# Swapping side chains on a minibinder for a MarR regulator

The surface this binder covers is mostly helical: a long stretch mixing greasy and charged side chains, a short loop, and a patch where arginines sit beside a leucine. It belongs to a bacterial DNA-binding transcriptional regulator of the MarR family.

Target: MNESHKGPIFTDIVLEVFKLGGLLVSEGDQMGAEFGITSARWKILGALALSDEPQTVPQIARSMGLTRQAVQRLVDAMHDDALLLFSENPGHKRAKWINLSERGKTVFSKLSEKQSGWAAQCSEGISATELETALSVLKRIARAIDH

Starting minibinder, 67 residues: GLTPAEKKRYLLIAEAAIYHNHELAALALADKMEDGSKEERAEIWKQFDELRATTKKLVAEAREKYA

Every structure and outcome here came from computer prediction, with nothing measured at the bench. Each mutant was built on, and compared with, the incumbent, the best design so far.

## Leu12 to Lys, Arg41 to Glu

For binding, these swaps were predicted to be neutral, leaving the starting design as incumbent. On the binder's first helix, Lys12 kept leucine's contact with target Asp12 but lost Leu15 and Glu16. On its second, Glu41 escaped like-charged target Arg41 only to face like-charged Asp81, which formed a salt bridge with binder Lys38 instead.

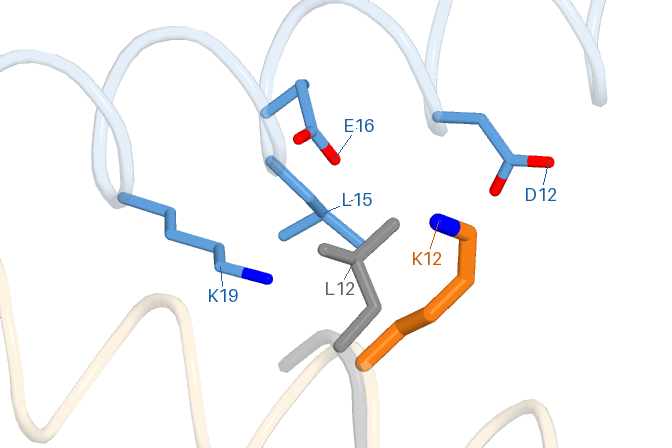
Leu12 to Lys by target Asp12, Leu15 and Glu16, with the old side chain gray, the new orange and target residues blue. Each close-up shows one of several predicted models, with close polar atoms joined by dashes; the text counts only contacts that most of the models share.

## Ile13 to Lys, Arg52 to Lys

This pair left predicted affinity about unchanged. Binder position 13 only grazed target Leu15 either way. Arg52, on the second helix, had rested against target Ser26 and Gln30; lysine, still long and positive, bridged to Glu27 and hydrogen-bonded to Gln30.

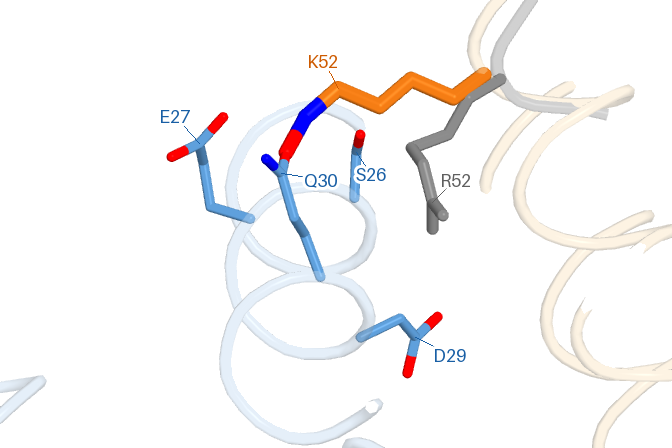
Arg52 to Lys near target Ser26, Glu27 and Gln30.

## Phe48 to His, Arg52 to Met

In silico, these swaps lowered affinity, and the binder could not be placed reliably. Its Phe48 had lain against target Asp29 and Thr38. A more polar ring there, or the lost charge at 52, may have been responsible.

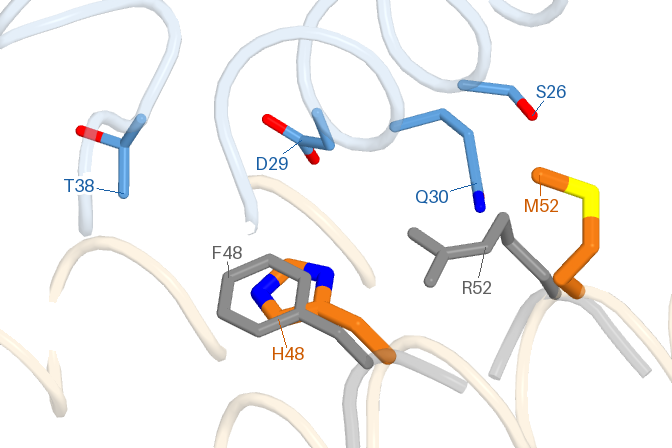
Phe48 to His and Arg52 to Met beside target Ser26, Asp29, Gln30 and Thr38.

## His20 to Tyr, Arg63 to Phe

Against the incumbent, this mutant tied on predicted affinity. Binder Tyr20 met target Phe18, as histidine had. Phe63 removed a positive charge near target Lys19 but found no lasting contact.

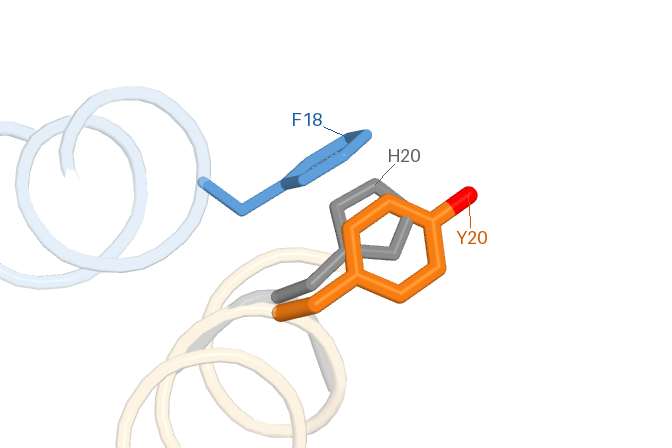
His20 to Tyr beside target Phe18.

## Glu15 to Asp, Glu23 to Gln

These swaps were computed to harm binding, and the pose became uncertain. Binder Glu15 had formed a salt bridge with target Lys19, while Glu23 leaned on target Val25. Either shortening the first acid or neutralizing the second could have mattered.

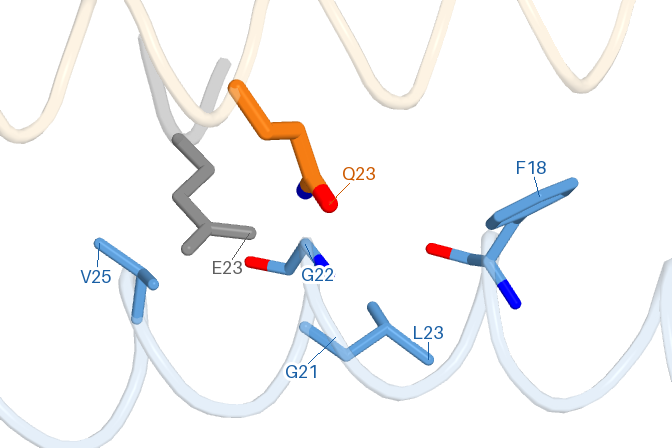
Glu23 to Gln among target Phe18, Gly22 and Val25.

## Arg9 to Tyr, Glu15 to Asp

Here predicted affinity held steady. Binder Tyr9 gave up arginine's salt bridge to target Asp12 and merely brushed Leu15. Binder Asp15 still reached target Lys19, which suggests that Gln23 was the previous mutant's problem.

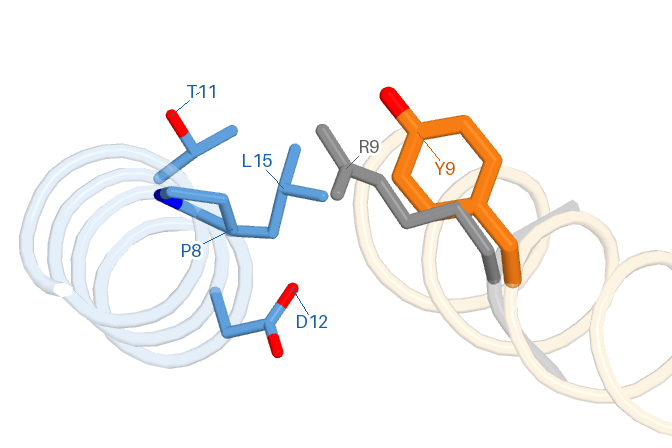
Arg9 to Tyr near target Asp12 and Leu15.

## Ala16 to Tyr, Arg52 to Ser

The model expected weaker binding from this pair and settled on no dependable pose. Binder Ala16 had sat against target Leu15, where a ring may not fit. Serine at 52 probably also lacked the reach for target Gln30.

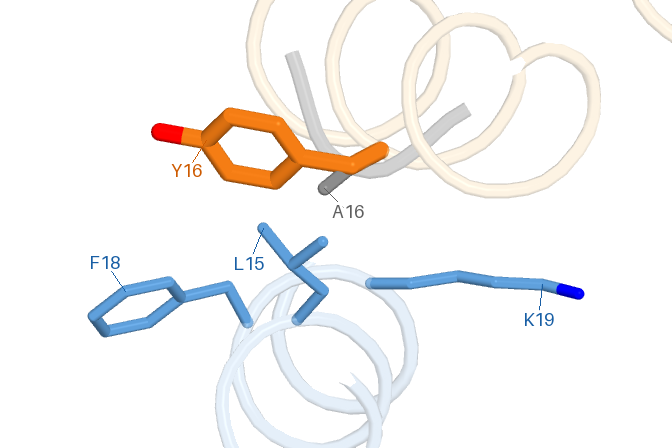
Ala16 to Tyr by target Leu15, Phe18 and Lys19.

## Leu12 to Lys, Phe48 to Met

This mutant drew level with the incumbent in predicted affinity. Binder Lys12 again retained only target Asp12. Met48 kept target Asp29 but let go of Thr38, which binder Met33 picked up, perhaps compensating.

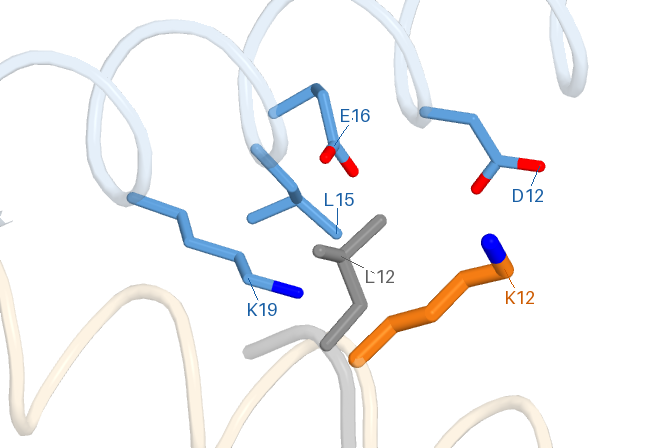
Leu12 to Lys facing target Asp12, Leu15 and Glu16.

## Ala16 to Met, Ala30 to Leu

For binding, these swaps were predicted to be detrimental, with no trustworthy placement. The binder's alanines had touched target Leu15 and Thr38, respectively. Enlarging position 16 had now accompanied a loss twice, hinting at limited room, though never in isolation.

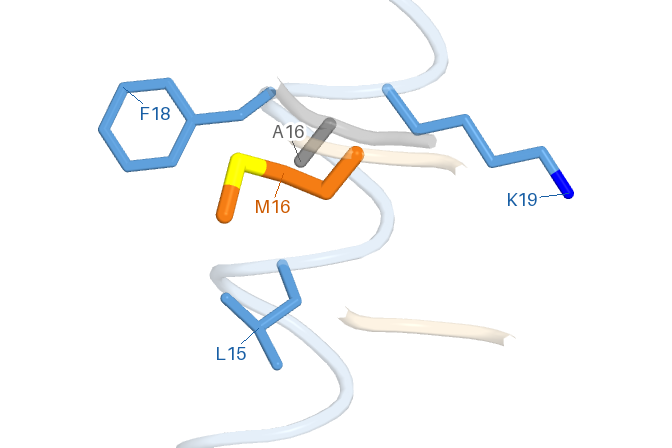
Ala16 to Met near target Leu15, Phe18 and Lys19.

## Leu12 to Asp, Glu34 to His

This pair lowered computed affinity and left the binding mode unclear. Aspartate at binder position 12 would face target Asp12 and Glu16, inviting repulsion. His34 replaced a glutamate that had bridged to target Arg41 and lain along Leu74 and Ala77.

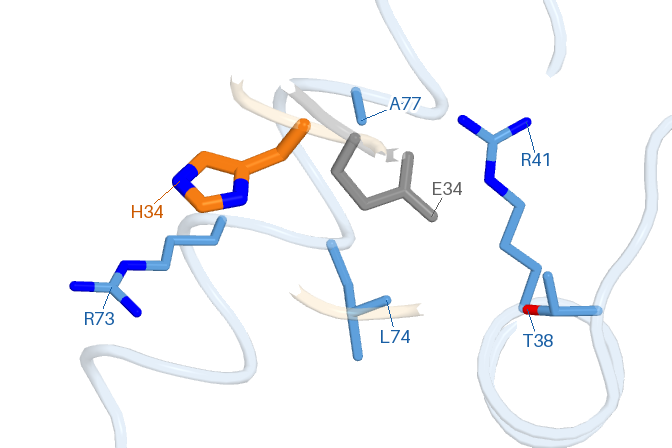
Glu34 to His beside target Arg41, Leu74 and Ala77.

## Tyr19 to Trp, Ala26 to Arg

In silico, these swaps weakened binding, and no convincing complex emerged. Binder Tyr19 had nestled against target Lys19, Gly22 and Leu23, while Ala26 skimmed target Val25 and Asp29. Either larger side chain might have pushed the helices apart.

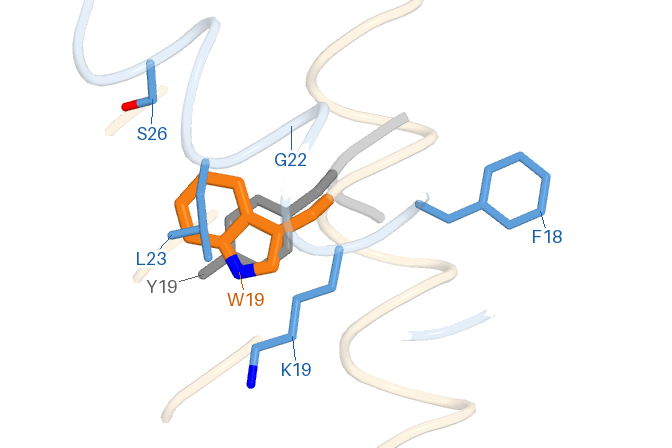
Tyr19 to Trp against target Lys19, Gly22 and Leu23.

## Ala30 to Glu, Glu34 to Leu

This mutant beat the incumbent by a wide margin in predicted affinity and replaced it. Where alanine had simply touched target Thr38, binder Glu30 added a hydrogen bond to it, reached Leu74 and took over the salt bridge to target Arg41. Binder Leu34 settled against target Leu74 and Arg73.

The acid had effectively moved one helical turn, plausibly freeing position 34 to cover a greasy patch. Meanwhile, binder Arg41 parted from target Arg41 and Asp81.

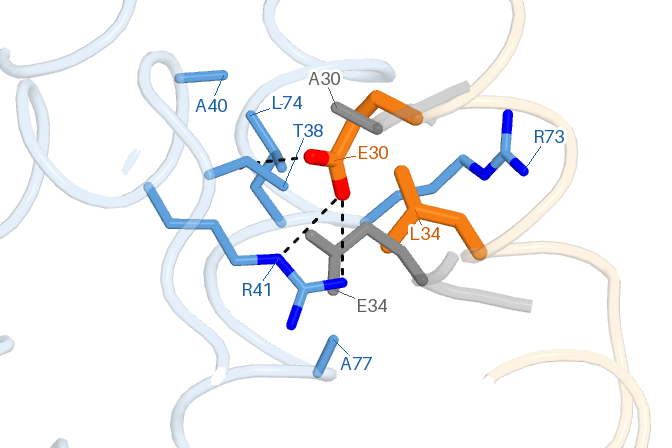
Ala30 to Glu and Glu34 to Leu among target Thr38, Arg41, Arg73 and Leu74.

## Arg9 to Leu, Asp31 to Trp

These swaps were predicted to be highly detrimental, leaving no reliable pose. Binder Arg9 had paired with target Asp12, and binder Asp31 had held target Arg73 through a salt bridge and a backbone hydrogen bond. Since Arg9 had been replaceable earlier, Trp31 was the likelier cause.

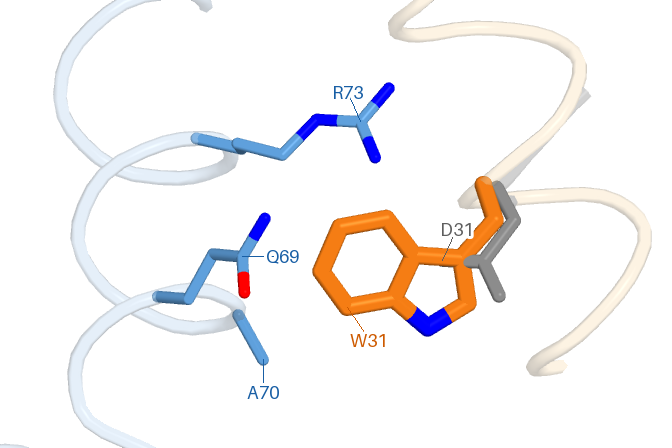
Asp31 to Trp near target Ala70 and Arg73.

## Glu30 to Pro, Leu34 to Ala

This pair sharply reduced modelled affinity, and the binder's position became doubtful. Proline could not supply glutamate's bonds to target Thr38 and Arg41, and may have distorted the helix. Alanine offered little cover for target Leu74.

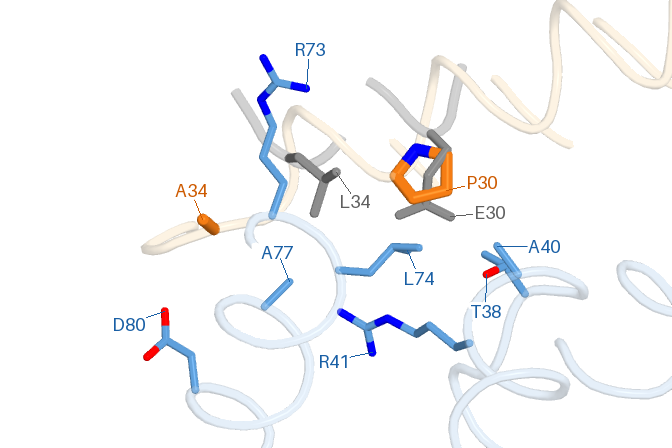
Glu30 to Pro and Leu34 to Ala by target Thr38, Arg41, Arg73 and Leu74.

## Ala25 to Gly, Ala42 to Pro

In silico, these swaps raised affinity greatly, and the mutant became the incumbent. Neither position, one on each binder helix, touched the target steadily before or after, so their contacts do not explain the gain. Elsewhere, binder Lys38 and Arg41 formed salt bridges to target Asp81, although the two chains' Arg41 residues drew close again. A subtle backbone shift is one possibility.

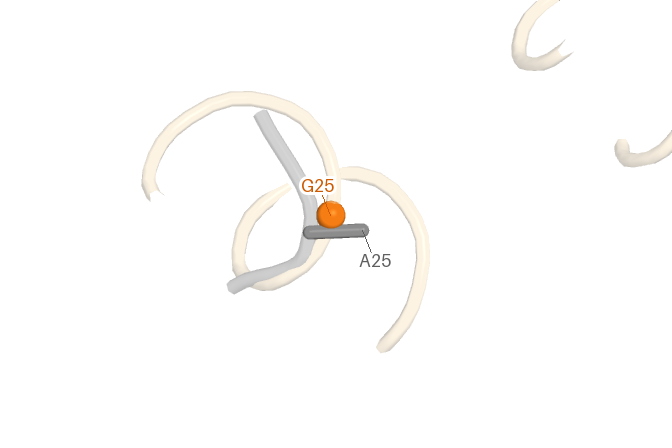
Ala25 to Gly, with no target residue near enough to draw.

## Ala16 to Gly, Glu30 to Asp

Against the incumbent, this mutant lost heavily on predicted affinity. Binder Gly16 gave up target Leu15 and only grazed Phe18 and Lys19, though binder Ile13 moved onto Leu15. The shorter Asp30 kept its bonds to target Thr38 and Arg41 but missed Leu74. Lost packing at either site could have contributed.

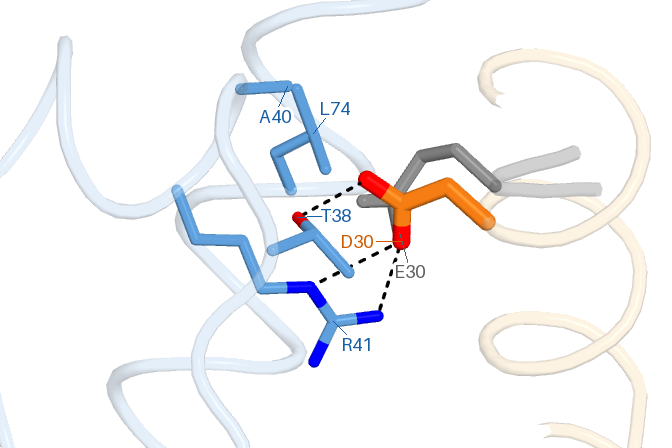
Glu30 to Asp beside target Thr38, Arg41 and Leu74.

## Leu34 to Glu, Phe48 to Met

These swaps were computed to be very damaging to binding. Binder Glu34 reclaimed target Arg41, and binder Glu30 lost that salt bridge, suggesting that the acids competed. Met48 scarcely reached target Asp29 and Thr38, but its earlier tolerance pointed more toward position 34.

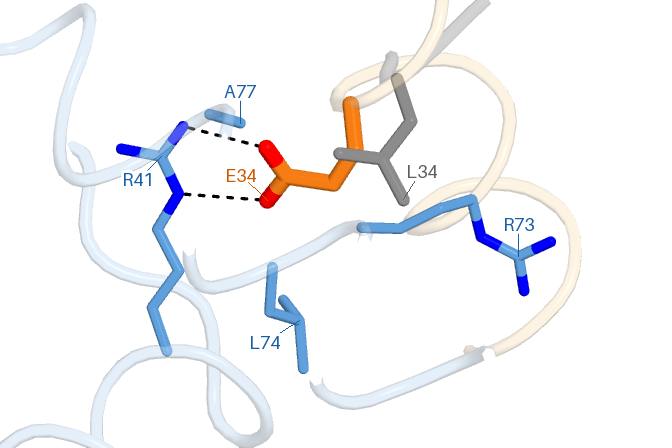
Leu34 to Glu among target Arg41, Arg73, Leu74 and Ala77.

## Ile13 to Val, Glu30 to Trp

This pair cut predicted affinity steeply, with no credible pose. Binder Ile13 had been marginal, just brushing target Leu15. Tryptophan at 30 seemed the larger insult, replacing the acid that engaged target Thr38 and Arg41 with a bulky, uncharged ring.

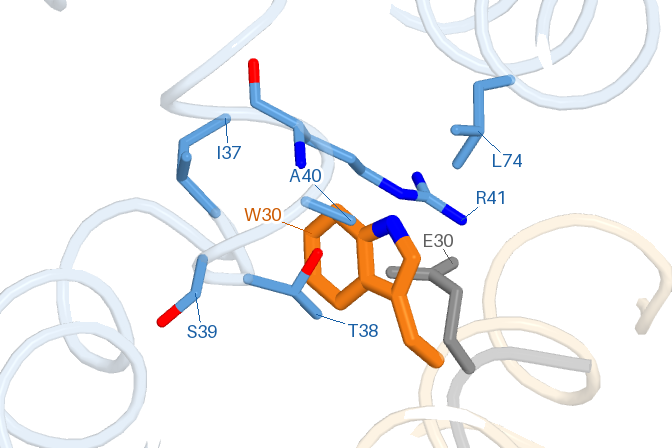
Glu30 to Trp, overlaid on the earlier design's pose, near target Thr38, Arg41 and Leu74.

## What this target wants

The best design carried Ala25 to Gly, Ala30 to Glu, Glu34 to Leu and Ala42 to Pro. Its predicted binding was far better than the start's, with a confidently modelled interface.

Final design: GLTPAEKKRYLLIAEAAIYHNHELGALALEDKMLDGSKEERPEIWKQFDELRATTKKLVAEAREKYA

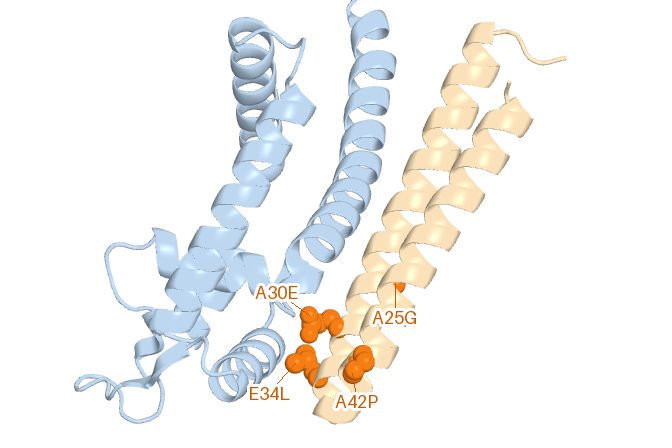
The final complex, with the target pale blue, the binder pale orange and side chains changed from the start as orange spheres.

The predictions favored glutamate at binder position 30, long enough to engage target Thr38, Arg41 and Leu74, with leucine at 34 covering Leu74. Around them, binder Asp31 and Asp35 paired with target Arg73, and binder Lys38 and Arg41 with target Asp81. Gly25 and Pro42 were favored together, for unclear reasons.

Along the first helix, the models supported keeping alanine at 16, an acid at 15 for target Lys19, Tyr19 against target Gly22 and Leu23, and Glu23 by target Val25. On the second, they supported Phe48 and a long positive side chain at 52; binder Trp45 covered the target's loop but was never varied. Binder positions 9, 12, 13, 20 and 63 accepted some change without predicted gain.

The predictions argued against bulk at binder positions 16 and 31, an acid at 12, a competing acid at 34, and proline, aspartate or tryptophan at 30. Because every swap came with a partner, each of these remains an inference.